# A nanobody against a DUF2969 protein

An isoleucine sat at the heart of the site, on a target strand beside a helix, where the nanobody's CDR1 and CDR3 met. The target was a DUF2969 domain-containing protein from Secundilactobacillus. None of these binders was made or assayed, and all structures and binding effects are predictions.

Target sequence: MSKKKQPVEVAIDEITLNGADALQVSIKDQVVGTIQTTEKGFEAQVGDDRPVKVKSQDEGVEYLIQAYNLHH

Starting nanobody: QVQLQESGGGLVQAGGSLRLSCAASGYIKFIDTRGWYRQAPGKEREFVAAISFGGSTDYADSVKGRFTISRDNAKNTVYLQMNSLKPEDTAVYYCAARTKFSTEYAYWGQGTQVTVSS

Predicted complex (target, then binder):
């Protein structure tokens, strides 16, 4: 389903979300979503969608890139 | 936010040397490649040199043998050693960075002027 080609410009920035540190992933200056650390790992969230559990920040970024490519 | 700060530019006579620095700050965990671009008045920005996290380097043909890119991981800084400078090297030099997830540079510095007089 998802394409393997990566977006041209991916930015990953640290932000504060609900008083805690999180990562914000942007592609071509559009925010795609966030990655938050949880007690049991990480959660990736596209926009306001239901968060998805991921095992690492790398996995979270890849999840957000795949979601972007699917809807772009 | 990743921020890139260039320093080390200035005026130098032809045949001289300068060393540019690019310090990175912010969330740099995913930065894989940093590079240098330059832009002379009336010309398009052009690639100069790049260095990957693993140490692989690449250079524009016009600077090979004269310029050397290197990195100091402890300081999160890359350097561009510019030797045997020519008036044609006069430009604003920009530091750039990209993540391991992209093929294009997403982060850019403000630039530092290099002027080589004959």
């Amino acid at each position: 389903m998802s394409k393997k080609k990566q977006p041209v410009e991916v930015a990953i920035d640290e932000i504060t979300l609900n008083g805690a540190d999180a990562l914000q992933v942007s592609i071509k200056d559009q925010v795609v979503g966030t990655i938050q650390t949880t007690e049991k790992g990480f959660e990736a969230q596209v926009g306001d969608d239901r968060p998805v559990k991921v095992k690492s920040q790398d996995e979270g970024v890849e999840y957000l890139i795949q979601a972007y490519n699917l809807h772009h | 936010q990743v921020q890139l700060q260039e320093s080390g530019g200035g005026l130098v006579q032809a045949g001289g040397s300068l060393r540019l620095s690019c310090a990175a700050s912010g969330y740099i965990k995913f930065i894989d490649t940093r590079g240098w671009y330059r832009q002379a008045p009336g010309k398009e920005r052009e690639f100069v040199a790049a260095i990957s996290f693993g140490g692989s380097t690449d250079y524009a043909d016009s600077v090979k043998g004269r310029f050397t890119i290197s990195r100091d991981n402890a300081k999160n800084t890359v350097y561009l050693q510019m030797n045997s400078l020519k008036p044609e090297d006069t430009a604003v030099y920009y530091c750039a960075a990209r993540t391991k997830f992209s093929t294009e540079y997403a982060y850019w510095g403000q630039g530092t002027q290099v002027t080589v007089s004959s």

Numbering runs sequentially along each chain, without an antibody scheme. Each step mutated the parent, meaning the best design up to that point.

## The helix and the neighbouring strand

Step 1 changed Phe30 to Tyr in CDR1, where the ring lay against target Ile12 and Gln57. Computed binding barely moved, and the parent stayed. Tyrosine kept Ile12 and traded Gln57 for a hydrogen bond to Asp58, apparently an even exchange.

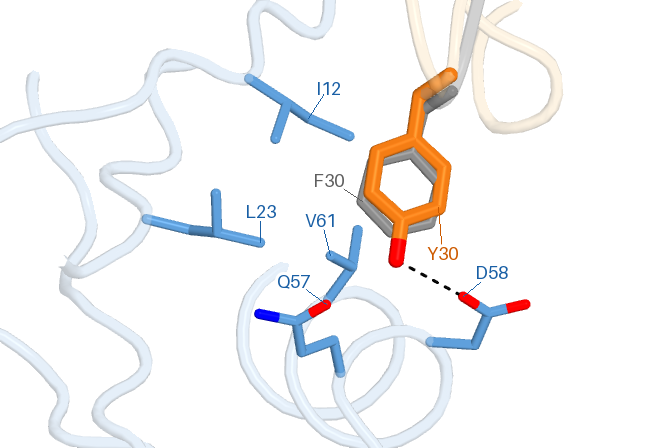
Phe30 to Tyr near Ile12, Gln57 and Asp58, with the old side chain gray, the new one orange and target residues blue. Each close-up shows one of several predicted models, with close polar atoms joined by dashes; the text goes by what most predictions agree on, which may be fewer bonds.

Step 2 mutated Ser102 to Leu in CDR3, at a contact with target Glu9 and Val10. This was predicted to impair binding. No reliable pose emerged, perhaps because leucine was too bulky so close to the target chain.

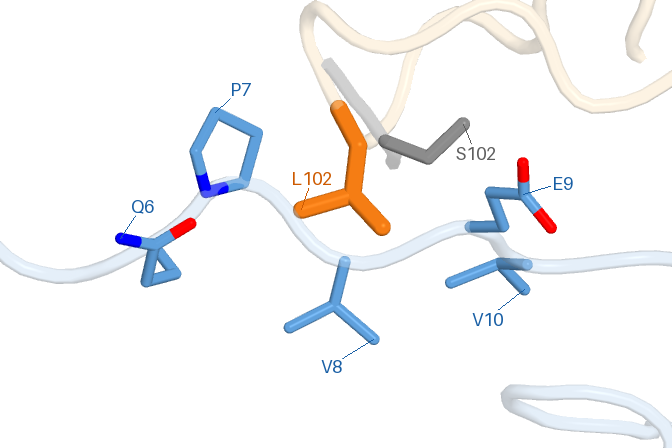
Ser102 to Leu beside target Gln6 through Val10.

Step 3 combined Ser102 to Leu with Tyr107 to Ala. The tyrosine had rested on target Ala11 and hydrogen-bonded to the Ile12 backbone. Predicted affinity decreased, and the pose was uncertain. Since Leu102 was unfavorable alone, alanine's share could not be judged.

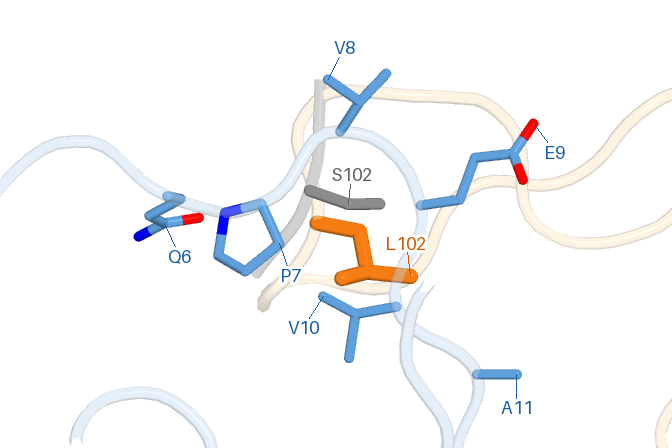
Ser102 to Leu, laid onto the parent's pose, near target Gln6 through Ala11.

Step 4 tried Phe30 to His, again at the contact with target Ile12 and Gln57. The variant was expected to be a weaker binder and could not be placed confidently. A smaller, more polar ring probably suited the isoleucine less well.

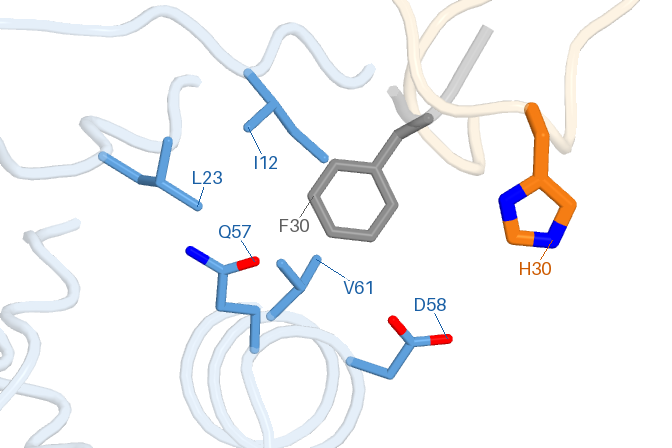
Phe30 to His, laid onto the parent's pose, near target Ile12 and Gln57.

Step 5 changed Phe101 to Thr. This CDR3 ring lay between the target's strand (Val10, Ile12) and helix (Asp58, Val61, Glu62, Ile65). Computed binding went down, with no dependable pose. Threonine was probably too small to fill this largely hydrophobic groove.

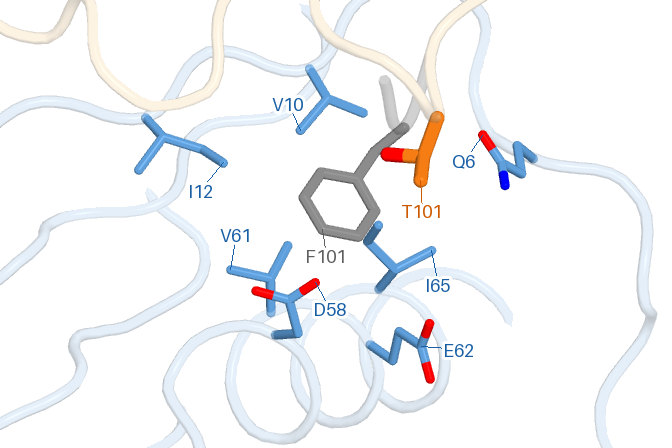
Phe101 to Thr, laid onto the parent's pose, among target Val10, Ile12, Val61 and Ile65.

## Along the target's edge

Step 6 made the mutations Tyr27 to Leu, Thr103 to Met, Tyr105 to Thr and Tyr107 to Leu. Tyr27, in CDR1, touched target Ile12, Glu14 and Leu23 and hydrogen-bonded to Gln57. Thr103 grazed Pro7 and Val8, Tyr105 grazed Glu9, and Tyr107 met Ala11 and Ile12. The variant was predicted to bind more weakly and had no settled pose. Lost aromatic surface was a plausible cause, though no mutation could be singled out.

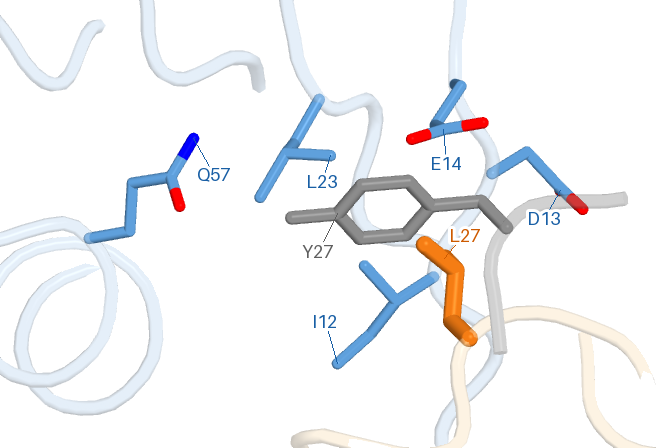
Tyr27 to Leu near target Ile12, Glu14, Leu23 and Gln57.

Step 7 paired Ser102 to Arg with Thr103 to Ile, where the old residues lay along target Pro7 through Val10. Predicted affinity decreased, and placement was unreliable. Crowding at position 102 would fit step 2, although isoleucine may have contributed.

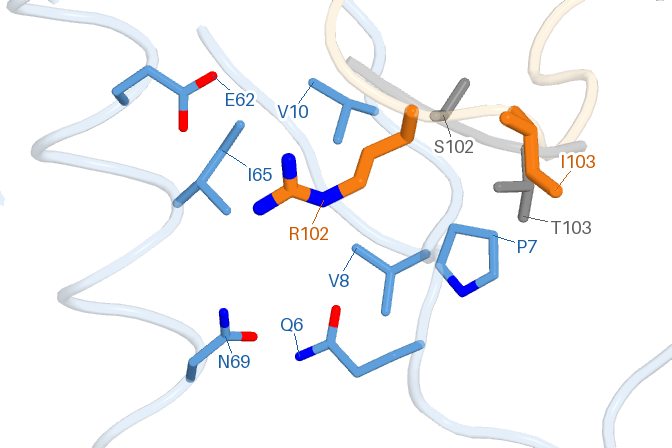
Ser102 to Arg and Thr103 to Ile near target Gln6, Pro7, Val8 and Val10.

Step 8 isolated Tyr107 to Leu, at the contact with target Ala11 and Ile12. This too was predicted to impair binding, and it left the pose unresolved. Leucine is hydrophobic but has no hydroxyl for the Ile12 backbone, a likely reason.

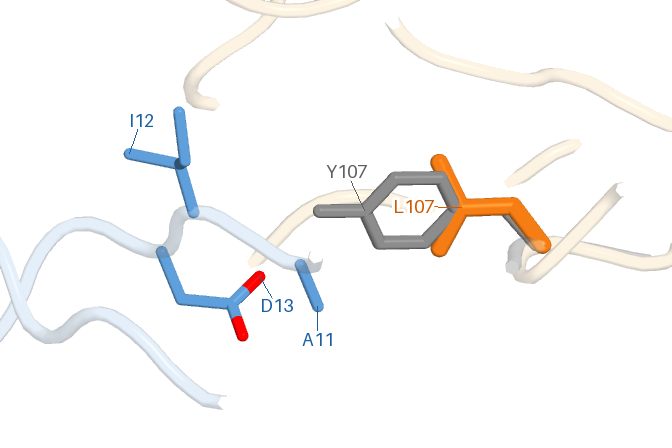
Tyr107 to Leu, laid onto the parent's pose, beside target Ala11, Ile12 and Asp13.

## The N-terminal loop and the CDR1 patch

Step 9 introduced Lys29 to Gly and Thr103 to Asp. The lysine had hydrogen-bonded to target Gln57, while the threonine only brushed Pro7 and Val8. Computed binding went up sharply, and this became the parent.

Gly29 made no stable contact, but Asp103 lay against target Lys5 and paired its backbone with that of Gln6. Binder Asp32 formed a salt bridge to Lys5, which also came near binder Arg98. Phe30 reached target Val61, while Tyr27 left Ile12. Engaging the N-terminal loop probably helped, though neither mutation was tried alone.

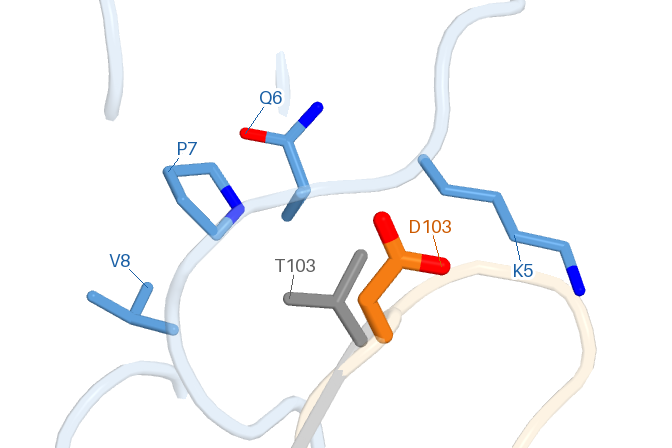
Thr103 to Asp beside target Lys5, Gln6, Pro7 and Val8.

Step 10 combined Tyr27 to Phe, Phe30 to Val, Asp103 to Thr and Glu104 to Phe. On the target, Tyr27 had touched Glu14 and Leu23; Phe30, Ile12, Leu23, Gln57 and Val61; Asp103, Lys5 and Gln6; and Glu104, Val8 and Glu9. The result was expected to be a much weaker binder, with no trustworthy pose. Losing the ring at position 30 was one of several possible causes.

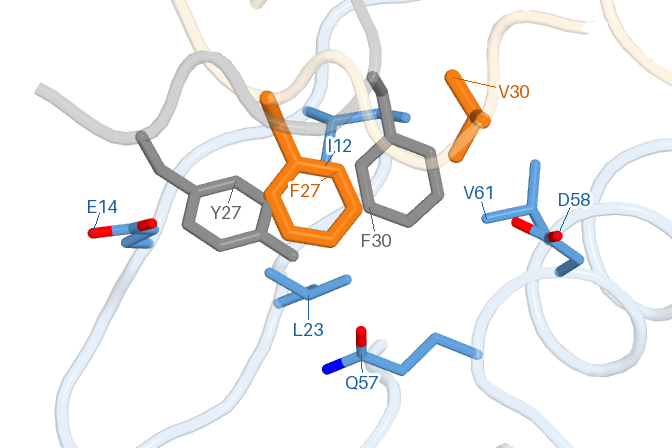
Phe30 to Val and Tyr27 to Phe near target Ile12, Glu14, Leu23 and Val61.

Step 11 revisited Phe30 to Tyr, now that the ring touched target Leu23 and Val61 as well as Ile12 and Gln57. Predicted affinity decreased steeply. Tyrosine hydrogen-bonded to the side chain and backbone of Asp58 but kept only Ile12 of those earlier partners. Binder Tyr27 regained Ile12, and Ser102 lost Glu9. This parent seemingly had more hydrophobic packing to lose than the start did.

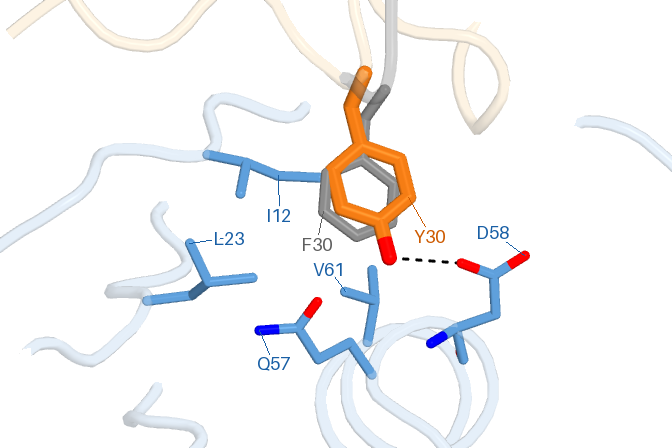
Phe30 to Tyr near target Ile12, Leu23, Asp58 and Val61.

Step 12 mutated Glu104 to Asn, a CDR3 position resting on target Val8 and Glu9. The variant was predicted to bind far more weakly. Asparagine kept both contacts and binder Ala106 gained Glu9, so the contacts did not explain the loss.

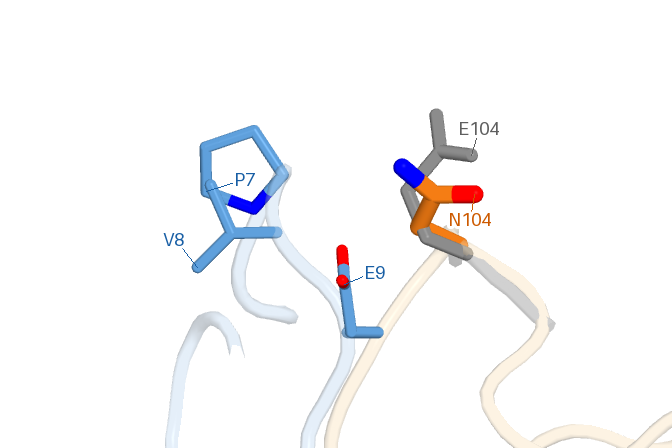
Glu104 to Asn beside target Pro7, Val8 and Glu9.

Step 13 placed the mutation Phe30 to Arg at the patch around target Ile12, Leu23 and Val61. Computed binding went down a long way. The pose changed, and arginine made only a hydrogen bond to Gln57. A flexible, charged chain was presumably a poor substitute for a ring there.

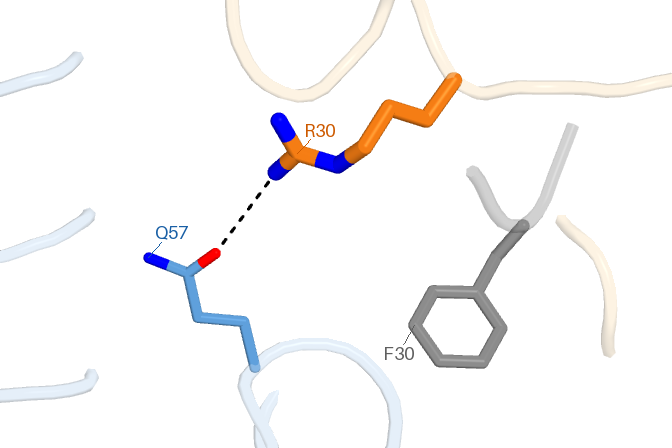
Phe30 to Arg near target Gln57, with the old binder laid onto the new pose.

## Around Lys5 and across the CDRs

Step 14 changed Arg98 to Ala in CDR3, where the positive charge sat close to target Lys5. This was predicted to improve binding, and the variant became the parent. Alanine had no lasting target contact, and binder Val2 lost a backbone hydrogen bond to Asp13. Relief of charge repulsion was the likely benefit.

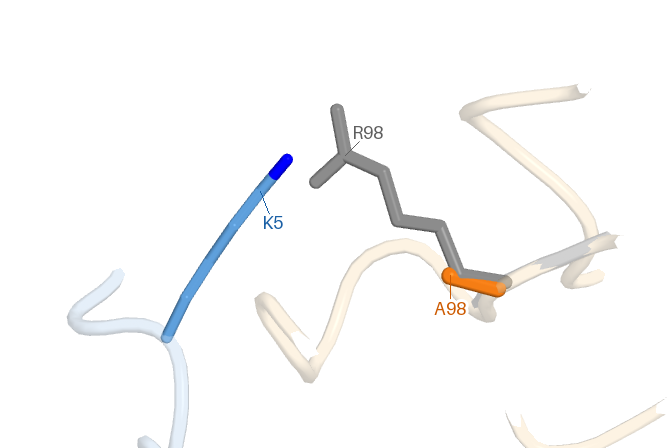
Arg98 to Ala near target Lys5.

Step 15 brought together Asp32 to Pro, Thr99 to Ile, Asp103 to Asn and Tyr107 to Gly. Both aspartates had engaged target Lys5, and Asp103 also bonded to Gln6. Thr99 and Tyr107 had hydrogen-bonded to the backbones of Val10 and Ile12, respectively. Predicted affinity decreased greatly, and no convincing pose remained. Removing several polar anchors at once probably explained it.

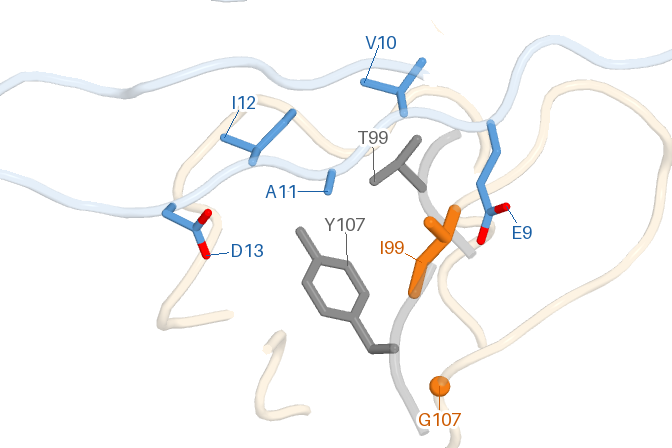
Thr99 to Ile and Tyr107 to Gly along target Glu9 through Asp13.

Step 16 made the mutations Gly29 to Lys, Phe30 to Tyr, Phe53 to Val and Asp103 to Thr. Gly29 and CDR2's Phe53 had no persistent target contact. Phe30 touched Ile12 and Leu23, and Asp103 touched Lys5 and Gln6. The variant was predicted to bind more tightly and became the parent.

Lys29 recovered its hydrogen bond to target Gln57, Tyr30 bonded to Asp58, and Val53 stayed clear. Thr103 kept the loop contacts and added a bond to the Gln6 backbone, so that grip did not require aspartate. Elsewhere, Phe101 gained target Val10 but lost Asp58, Tyr107 bonded to Asp13, and binder Gln1 and Thr99 lost some packing. The added hydrogen bonds may have helped, but no single mutation could take the credit.

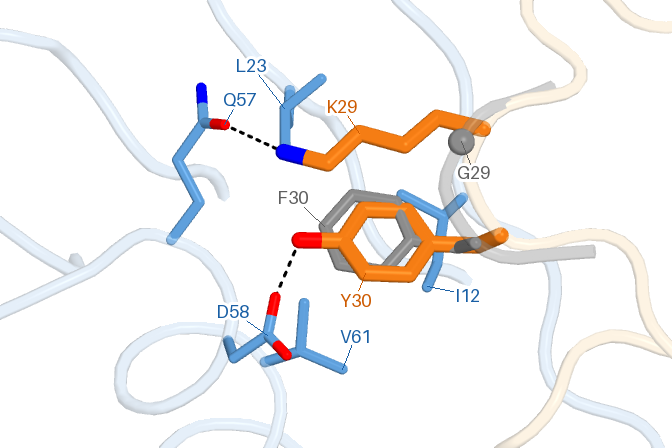
Phe30 to Tyr and Gly29 to Lys near target Ile12, Gln57 and Asp58.

Step 17 paired Tyr30 to Ala with Ser102 to Gly. The tyrosine had contacted target Ile12 and Asp58, while the serine touched Glu9 and Val10 and hydrogen-bonded to the Gln6 and Val8 backbones. Computed binding went down markedly, without a credible pose. Losing the ring, the serine hydroxyl or both could have been responsible.

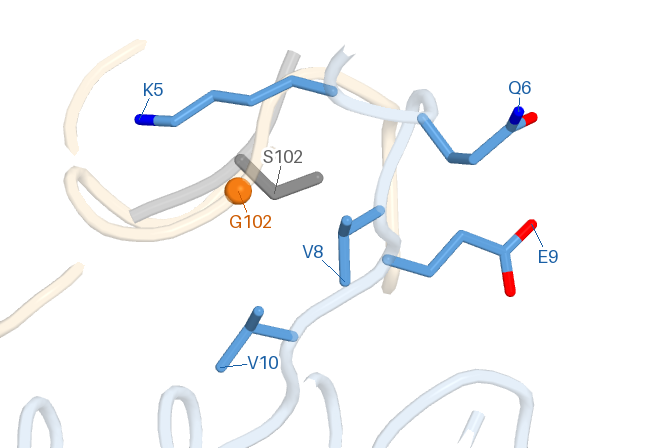
Ser102 to Gly near target Gln6, Val8, Glu9 and Val10.

## The whole interface

The best design came from step 16 and differed from the start by Phe30 to Tyr, Phe53 to Val and Arg98 to Ala. Its interface was modelled with confidence, and it was expected to be a far stronger binder than the start.

Final nanobody: QVQLQESGGGLVQAGGSLRLSCAASGYIKYIDTRGWYRQAPGKEREFVAAISVGGSTDYADSVKGRFTISRDNAKNTVYLQMNSLKPEDTAVYYCAAATKFSTEYAYWGQGTQVTVSS

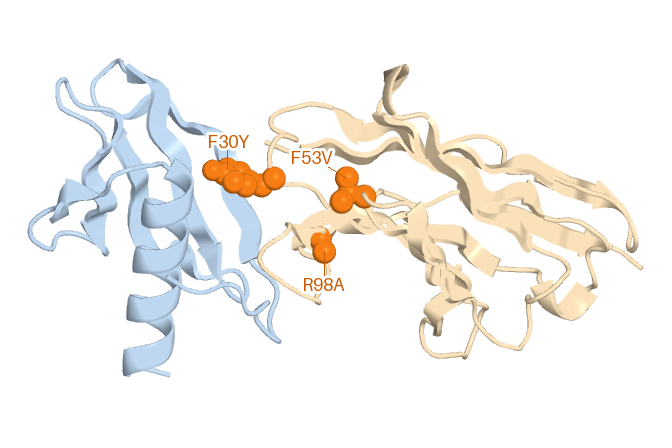
The final complex, with the target pale blue, the binder pale orange and the side chains that differ from the start as orange spheres.

The predictions favored aromatic binder residues around target Ile12: Phe101 in the groove between strand and helix, Tyr107 along the strand, and Phe or Tyr at position 30. Tyr30 fared acceptably only in designs that also carried Lys29 and Thr103. Along the target's loop and strand, they favored a small, polar Ser102, Thr or Asp at position 103, and Glu over Asn at 104. Binder Tyr27, Thr99 and the salt bridges from Asp32 to target Lys5 and from Lys100 to target Asp58 also carried the modelled interface, though none was tested alone.

The predictions argued against bulk at binder position 102, loss of the rings at 101 or 107, His or Arg at 30, and a positive charge at 98 facing the target's Lys5.